The binder covers a mixed surface on its target, a CHRD domain-containing protein from Alteromonadaceae: a leucine-rich segment near the N-terminus, and a sheet whose hydrophobic face is edged with lysines and arginine.

Target sequence: MRKHYLLLLSALLTTPLVINQAMAHGNTEPVHGGVVKIVGEYSFEMKAQGKEVSVWVFYDGEPLNASDLQLRLKVKGKGRKEVVTIPAREANEFTGPLDLAGIEQVLAMLTLEDGVSKIVGKYKL

Starting minibinder, 79 residues: NNLNKKLSKKEFEEIIERLKSVLLRKAKETGDKKYIYAYNAVDQRQDEIVEHLINRQEFLQDDDPELLSEFIDALFSIA

Predicted complex (target, then binder):
Amino acid sequence: MRKHYLLLLSALLTTPLVINQAMAHGNTEPVHGGVVKIVGEYSFEMKAQGKEVSVWVFYDGEPLNASDLQLRLKVKGKGRKEVVTIPAREANEFTGPLDLAGIEQVLAMLTLEDGVSKIVGKYKL
Amino acid sequence: NNLNKKLSKKEFEEIIERLKSVLLRKAKETGDKKYIYAYNAVDQRQDEIVEHLINRQEFLQDDDPELLSEFIDALFSIA
């Protein structure tokens, strides 16, 4: 029996297929006054503050440890398109310089602890 | 050749249907109930999974076509 198939599947689809009892309750409410996006059991909360952006990440409503993870944002709008790595700051928070003026769309890609699983959320601004 | 491949929503949906067939086959061949649980999870969340795959493709396209190709190749390898 191939022990890796279900792990590879879960990593590739970026949805926890092993545990299906996700509780979506607390992860729909912003904790920091940002905009929440839910992707399976994962959620992002994004807030722009001047020329900085902050993103908080959660699994089933519980904060993840940002220092174990990597966050990239792809922004598009008004002739701008760029991908920026946002550094972990503390706890489940990623914060870094990024000016969202004129941006119409943000794709957030979170790379999990295994370095291969990706969770992608999409914001229409 | 998947090097510059970009899939439509329908093509992602077809891949997910093939994946579900594979999961049922593996459940039958192995007797491992984890394949049934995976089948049920994929079936229950199919629209969410397809949306996520589309967004991952959109993140990768234009900026890293090799990573996009690797992502698409990996999808075909599990289905």
């Amino acid at each position: 029996m191939r022990k890796h198939y279900l792990l590879l599947l879960s990593a590739l689809l970026t949805t926890p297929l092993v545990i299906n009892q996700a509780m979506a309750h607390g992860n729909t409410e912003p904790v920091h006054g940002g905009v929440v996006k839910i992707v399976g059991e994962y959620s992002f909360e994004m807030k722009a503050q001047g020329k900085e952006v902050s993103v908080w990440v959660f699994y089933d409503g519980e904060p993840l440890n940002a220092s174990d993870l990597q966050l990239r944002l792809k922004v598009k709008g008004k002739g701008r398109k760029e991908v920026v790595t946002i550094p972990a700051r503390e706890a489940n928070e990623f914060t870094g310089p990024l000016d969202l003026a004129g941006i119409e769309q943000v794709l957030a890609m979170l790379t999990l602890e295994d370095g291969v699983s990706k969770i992608v959320g999409k914001y229409k601004l | 050749n998947n090097l510059n491949k970009k899939l439509s929503k329908k093509e992602f949906e077809e891949i997910i249907e093939r994946l579900k067939s594979v999961l049922l086959r593996k459940a039958k061949e192995t007797g491992d109930k984890k394949y049934i649980y995976a089948y049920n999870a994929v079936d229950q969340r199919q629209d969410e999974i397809v949306e996520h795959l589309i967004n991952r493709q959109e993140f990768l396209q234009d900026d890293d076509p090799e990573l996009l190709s690797e992502f698409i190749d990996a999808l075909f390898s599990i289905a």

At the outset, binder helix 2 lies across the sheet, with F59 on the hydrophobic face and E58, D62 and D63 paired with target lysines. All three binder helices touch the leucine-rich segment. The structures and every effect on binding are computed predictions, not measurements. Each candidate mutates the best binder so far, called the reference.

## Candidate 1

Predicted affinity after V22I/E58F turns out far lower. Binder V22 only grazes target Y5, but E58 forms salt bridges with target K76 and K122 and a hydrogen bond to Q105. Phenylalanine cannot supply those, which may contribute, though the variant has no reliable pose to inspect. The starting design remains the reference.

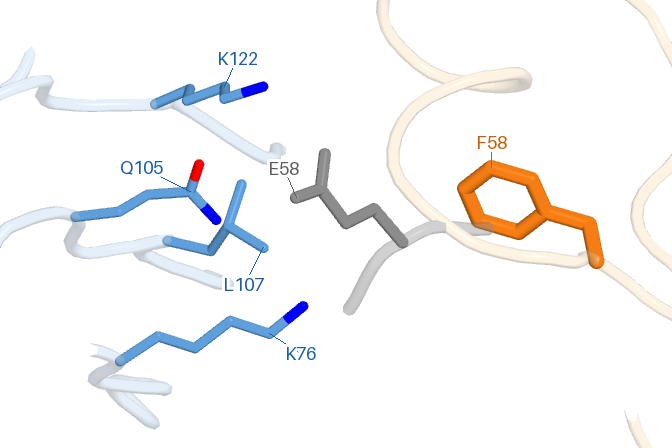
E58F laid onto the reference pose near target K76, Q105 and K122, with the old side chain gray, the new one orange and target residues blue. Only one of the repeated predictions is pictured each time, with dashes for its possible hydrogen bonds; the text follows the consensus of the predictions, so the two can differ.

## Candidate 2

The L53V/D62F variant is predicted to bind much less tightly than the reference. Valine shortens a side chain resting on target L13, and phenylalanine removes the charge that pairs with target K81. Either loss could explain why the binder cannot be placed with confidence. Neither mutation is kept.

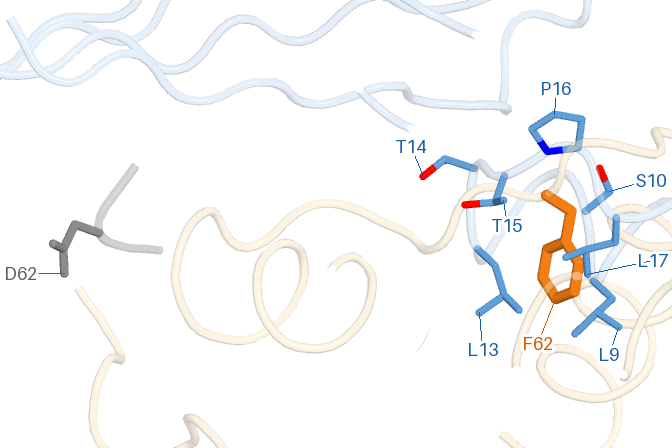
D62F laid onto the reference pose, with target L9, S10 and L13 through L17.

## Candidate 3

F59D/L75Y is predicted to weaken binding severely and is dropped. Binder F59 sits against target R72, L73, K74, V83, L107 and M109, while L75 touches target L12. No dependable pose emerges. Despite the positive charges nearby, aspartate probably fits poorly where a ring covered nonpolar atoms, though the bulkier tyrosine may share the blame.

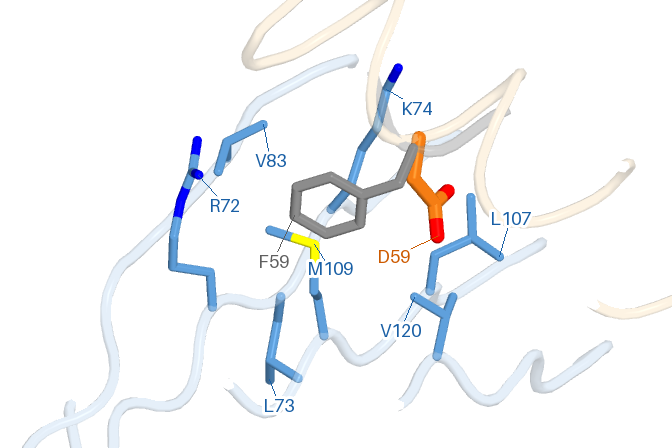
F59D overlaid on the reference pose among target R72, K74, V83, L107 and M109.

## Candidate 4

With A41V/L53F, the binder's modelled hold on the target loosens sharply. Binder A41 meets target L17, and L53 meets target L13. Both replacements stay hydrophobic but add bulk, so crowding is plausible, although the pose is too uncertain to show it. The reference stands.

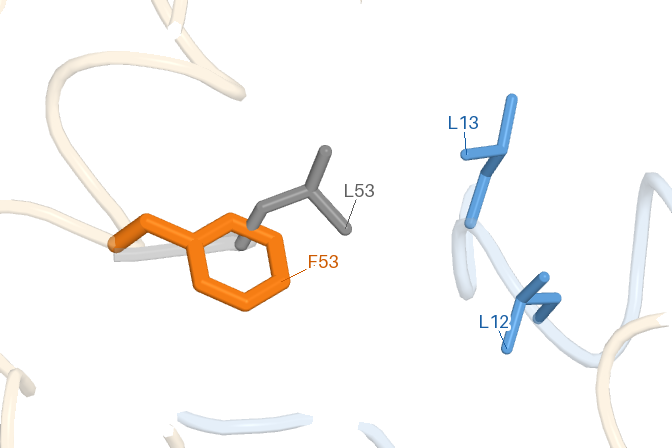
L53F laid onto the reference pose beside target L12 and L13.

## Candidate 5

Computed affinity following D32T/A41L is far lower, and the pair is discarded. Binder D32 lies in a loop without lasting target contact, while leucine again enlarges the alanine facing target L17. Room there may be limited, or the loop may need its aspartate. With no settled pose, the contacts cannot decide.

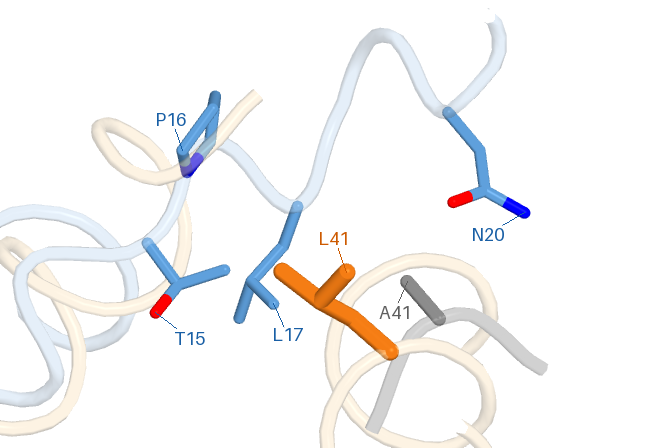
A41L overlaid on the reference pose near target T15, P16, L17 and N20.

## Candidate 6

The L19V/R56M variant is predicted to bind more tightly and becomes the reference. Binder residue 19 loses its contact with target L9. Methionine at 56 gives up arginine's hydrogen bond to the target L12 backbone but still lies against target K118 and V120. The pose shifts, and binder Q61 loses its backbone hydrogen bond to target K74.

These losses alone do not explain a gain. One possibility is that methionine preserves the packing while removing a positive charge beside target K118, but the two mutations are not tested separately.

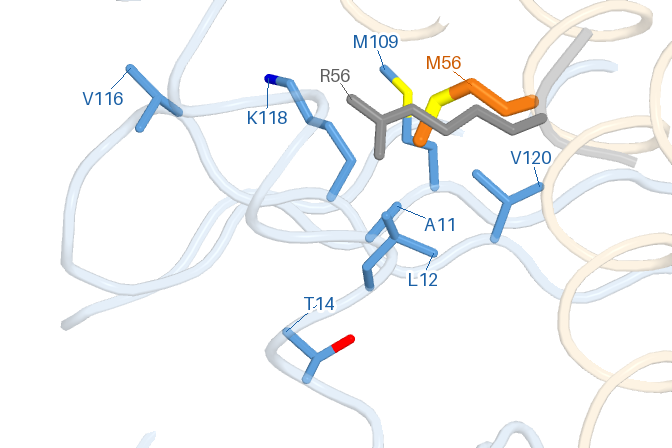
R56M with target A11, L12, K118 and V120.

## Candidate 7

M56L/E58Y is predicted to strengthen binding, and this candidate takes over as the reference. Leucine keeps the contacts with target K118 and V120. Tyrosine surrenders glutamate's salt bridges to target K76 and K122 and its hydrogen bond to Q105. It retains the L107 contact and the backbone hydrogen bond to K74, and now also packs against that lysine, whose long aliphatic stem can suit an aromatic ring.

As the pose shifts, binder R45 reaches target G40, E48 meets target L13, and H52 hydrogen-bonds to the target A11 backbone. Binder F59 loses its backbone bond to target K74, and D63 leaves target V83. The benefit may come from this reseating of helix 2 as much as from either side chain.

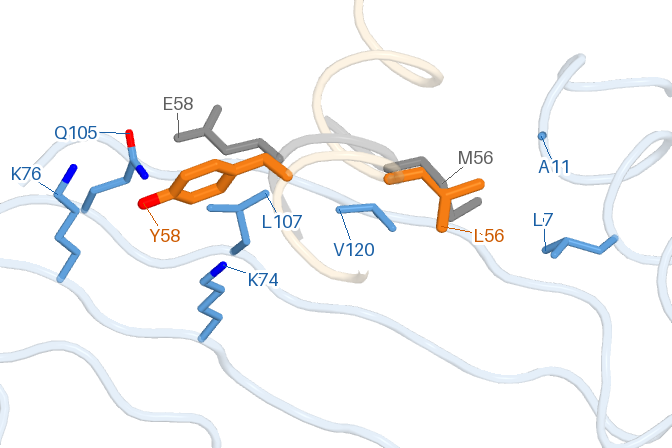
E58Y and M56L with target K74, K76, Q105, L107 and V120.

## Candidate 8

With Y58E/L60Y, the predicted hold loosens greatly, so the reference is retained. Glutamate recovers its links to target K76, K122 and Q105, and tyrosine at 60 touches target M109 as leucine did. But the pose moves: binder R45 leaves target G40, and E48 and I49 come off target L13. Restored salt bridges apparently do not make up for this, though either mutation could drive the movement.

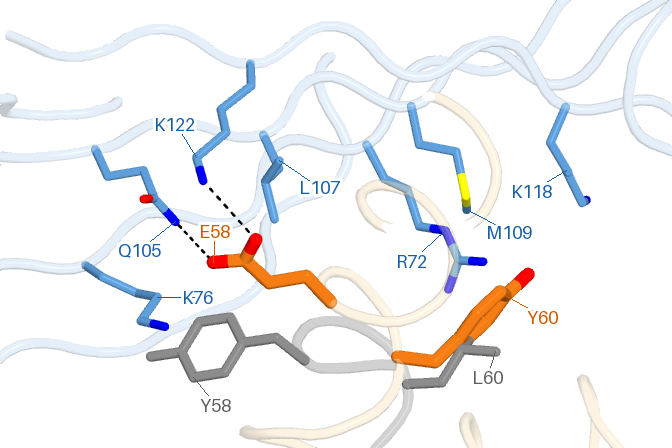
Y58E and L60Y with target K76, Q105, M109 and K122.

## Candidate 9

Affinity after E48P/E70V is computed to be far lower, and neither mutation goes forward. Binder E48 rests on target L13 and hydrogen-bonds to the G40 backbone, whereas E70 merely brushes target H4. Proline cannot make that bond and may distort helix 2, a likely reason that no trustworthy pose is found.

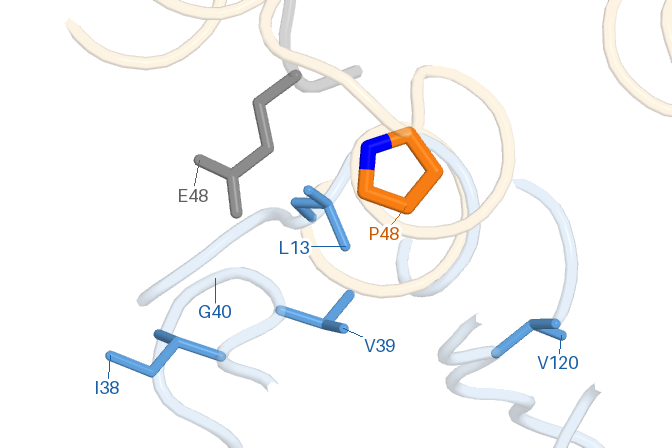
E48P laid onto the reference pose near target L13, V39 and G40.

## Candidate 10

The L56A/Y58F variant is expected to bind much less tightly and is set aside. Alanine loses target K118 and scarcely reaches V120. Phenylalanine keeps the backbone bond to target K74 and the L107 contact, but no longer packs against the lysine. In the shifted pose, binder R45 leaves target G40 and E41, and E48 leaves target L13. Trimming these side chains seems to unseat the helix further along.

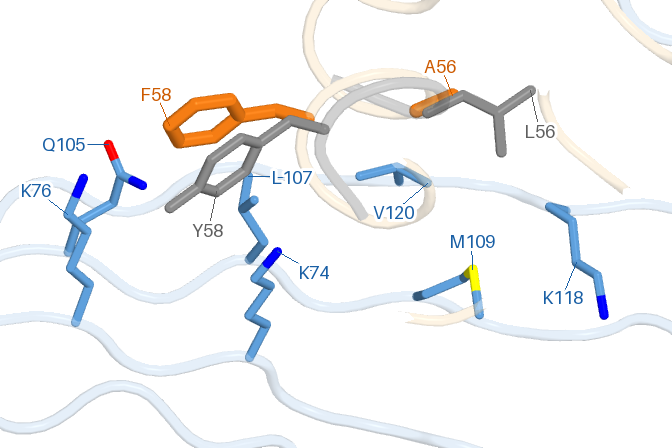
Y58F and L56A with target K74, L107, K118 and V120.

## Candidate 11

E48Q/I49L is predicted to weaken binding greatly, conservative as it looks. Glutamine holds neither of glutamate's contacts, with target L13 and the G40 backbone, and leucine keeps target L12 but loses L13. The binder shifts, parting R45 from target G40 and E41, and H52 from its bond to target A11. Charge at 48, branching at 49 or both may matter. The reference is unchanged.

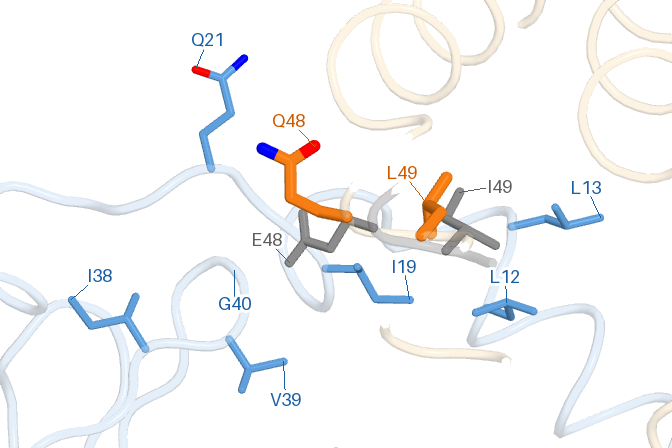
I49L and E48Q with target L12, L13, V39 and G40.

## Candidate 12

With Y37F/D63P, the modelled grip becomes far looser, and the pair is rejected. Binder residue 37 makes no persistent target contact in either form. Proline removes the salt bridge from binder D63 to target R72 and constrains the backbone, making it the likelier cause. The pose shifts, again costing binder R45 its contacts and E48 its packing on target L13.

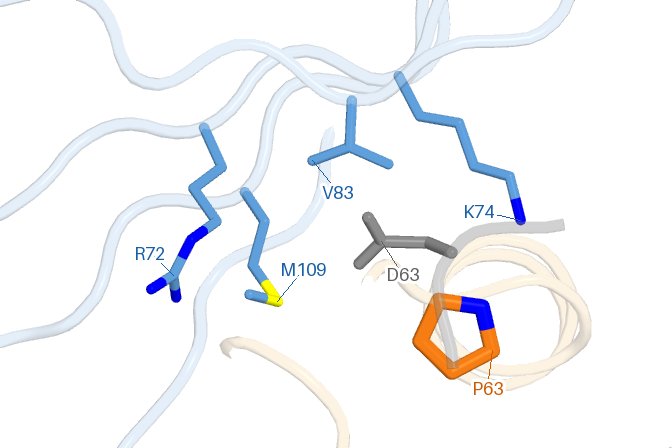
D63P with target R72, K74, V83 and M109.

## Candidate 13

Predicted affinity following H52D/N55D falls steeply, leaving the reference in place. Binder H52 joins the two parts of the site, hydrogen-bonding to the backbones of target A11 and V120 while nestling against L13, V39 and I119. Binder N55 lies on target L107, V120 and K122. The variant has no reliable pose, and burying carboxylates on this largely nonpolar surface is probably costly.

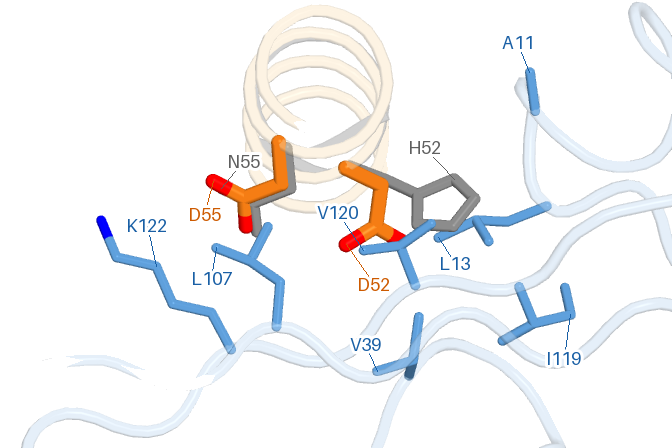
H52D and N55D overlaid on the reference pose with target A11, V39, L107, V120 and K122.

## Candidate 14

The E48Q/I49V variant is predicted to bind far less tightly and is not kept. Valine preserves isoleucine's branching but has less reach toward target L12 and L13, and glutamine neutralizes the group bonded to target G40. The binder's placement is uncertain. E48Q is shared with candidate 11, which casts suspicion on it, but both candidates also change I49.

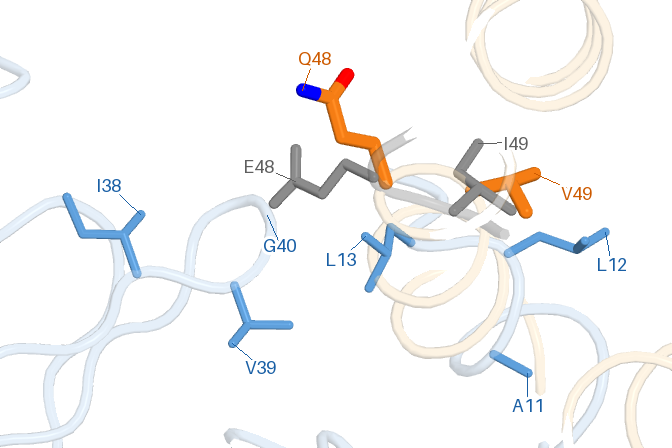
E48Q and I49V laid onto the reference pose near target L12, L13 and G40.

## Candidate 15

Y58W/F59W is computed to weaken binding drastically, so the reference holds. Binder Y58 and F59 share target K74 and L107, with F59 also covering V83 and M109. Adjacent tryptophans may be too large for this patch, although there is no credible pose to confirm a clash.

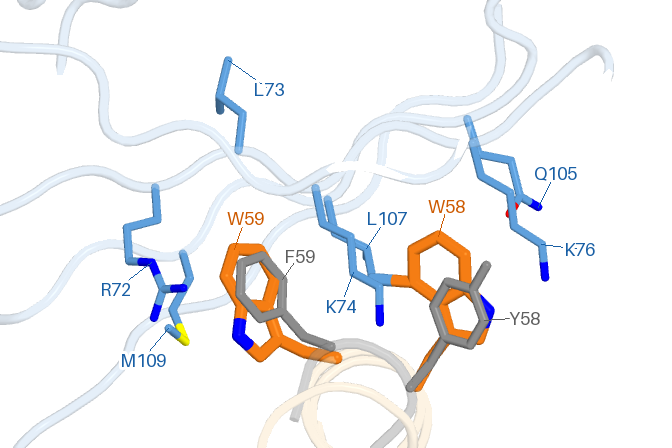
F59W and Y58W with target R72, K74, L107 and M109.

## Candidate 16

With R45K/L56I, the predicted hold slackens greatly, and both mutations are dropped. Lysine keeps the charge but lies on target L17 and V18, abandoning arginine's G40 contact and E41 salt bridge. Isoleucine still touches target K118 and V120. The shifted binder gains contacts at target K74 and V83, but its E48 and I49 lose target L13, and E48 its bond to G40. The gains apparently cannot offset the losses.

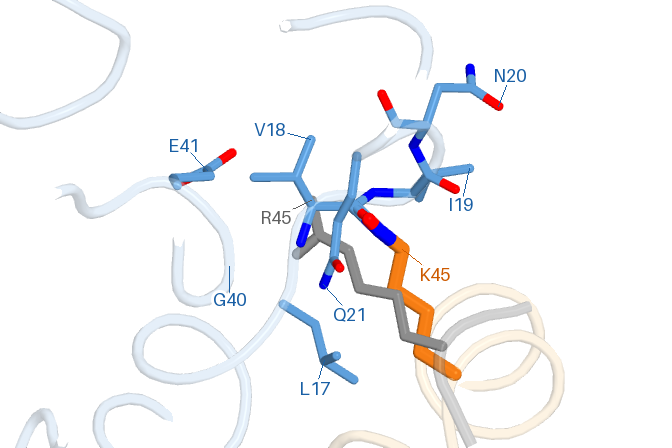
R45K with target L17, V18, G40 and E41.

## Candidate 17

Modelled affinity after H52L/D62Q comes out far lower, and the reference stays. Leucine cannot reproduce histidine's hydrogen bonds to the target A11 and V120 backbones, and glutamine lacks the charge that pairs binder D62 with target K74 and K81. Either could account for the absence of a convincing pose.

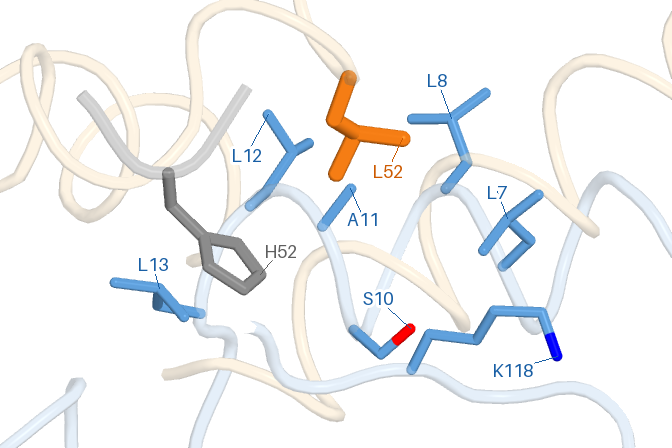
H52L overlaid on the reference pose near target A11, L12, L13 and K118.

## What the predictions favor

The best design is candidate 7, carrying L19V/R56L/E58Y relative to the start. It is predicted to bind far better than the starting binder, with a confidently modelled interface.

Final sequence: NNLNKKLSKKEFEEIIERVKSVLLRKAKETGDKKYIYAYNAVDQRQDEIVEHLINLQYFLQDDDPELLSEFIDALFSIA

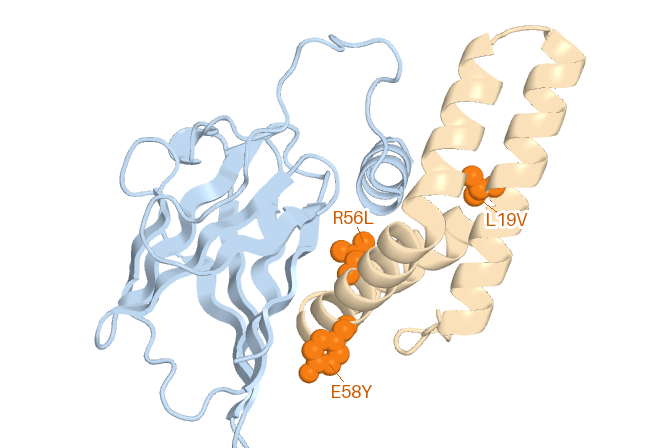
The whole final complex, with the target pale blue, the binder pale orange and side chains that differ from the start as orange spheres.

The predictions favor a binder whose helix 2 spans the target's leucine-rich segment and its sheet. At one end, they prefer arginine at 45 for target G40 and E41, glutamate at 48 for the G40 backbone, and isoleucine at 49 for L12 and L13. In the middle, binder H52 combines packing with bonds to the target backbone, while uncharged N55 and L56 cover target V120. Further on, binder Y58 and F59 lay aromatic rings around target K74 and L107, and acidic D62 and D63 meet the basic rim of K74, K81 and R72. Helix 3 adds hydrophobic cover, with binder L67, F71 and L75 over the patch formed by target L7 and L8.

Because every mutation comes with a partner, single-position preferences are inferences. Within that limit, the predictions argue against proline in helix 2, aspartate on the hydrophobic face, paired tryptophans at 58 and 59, and even conservative swaps at 45, 48 and 49. They favor keeping the whole helix seated over adding salt bridges at one end.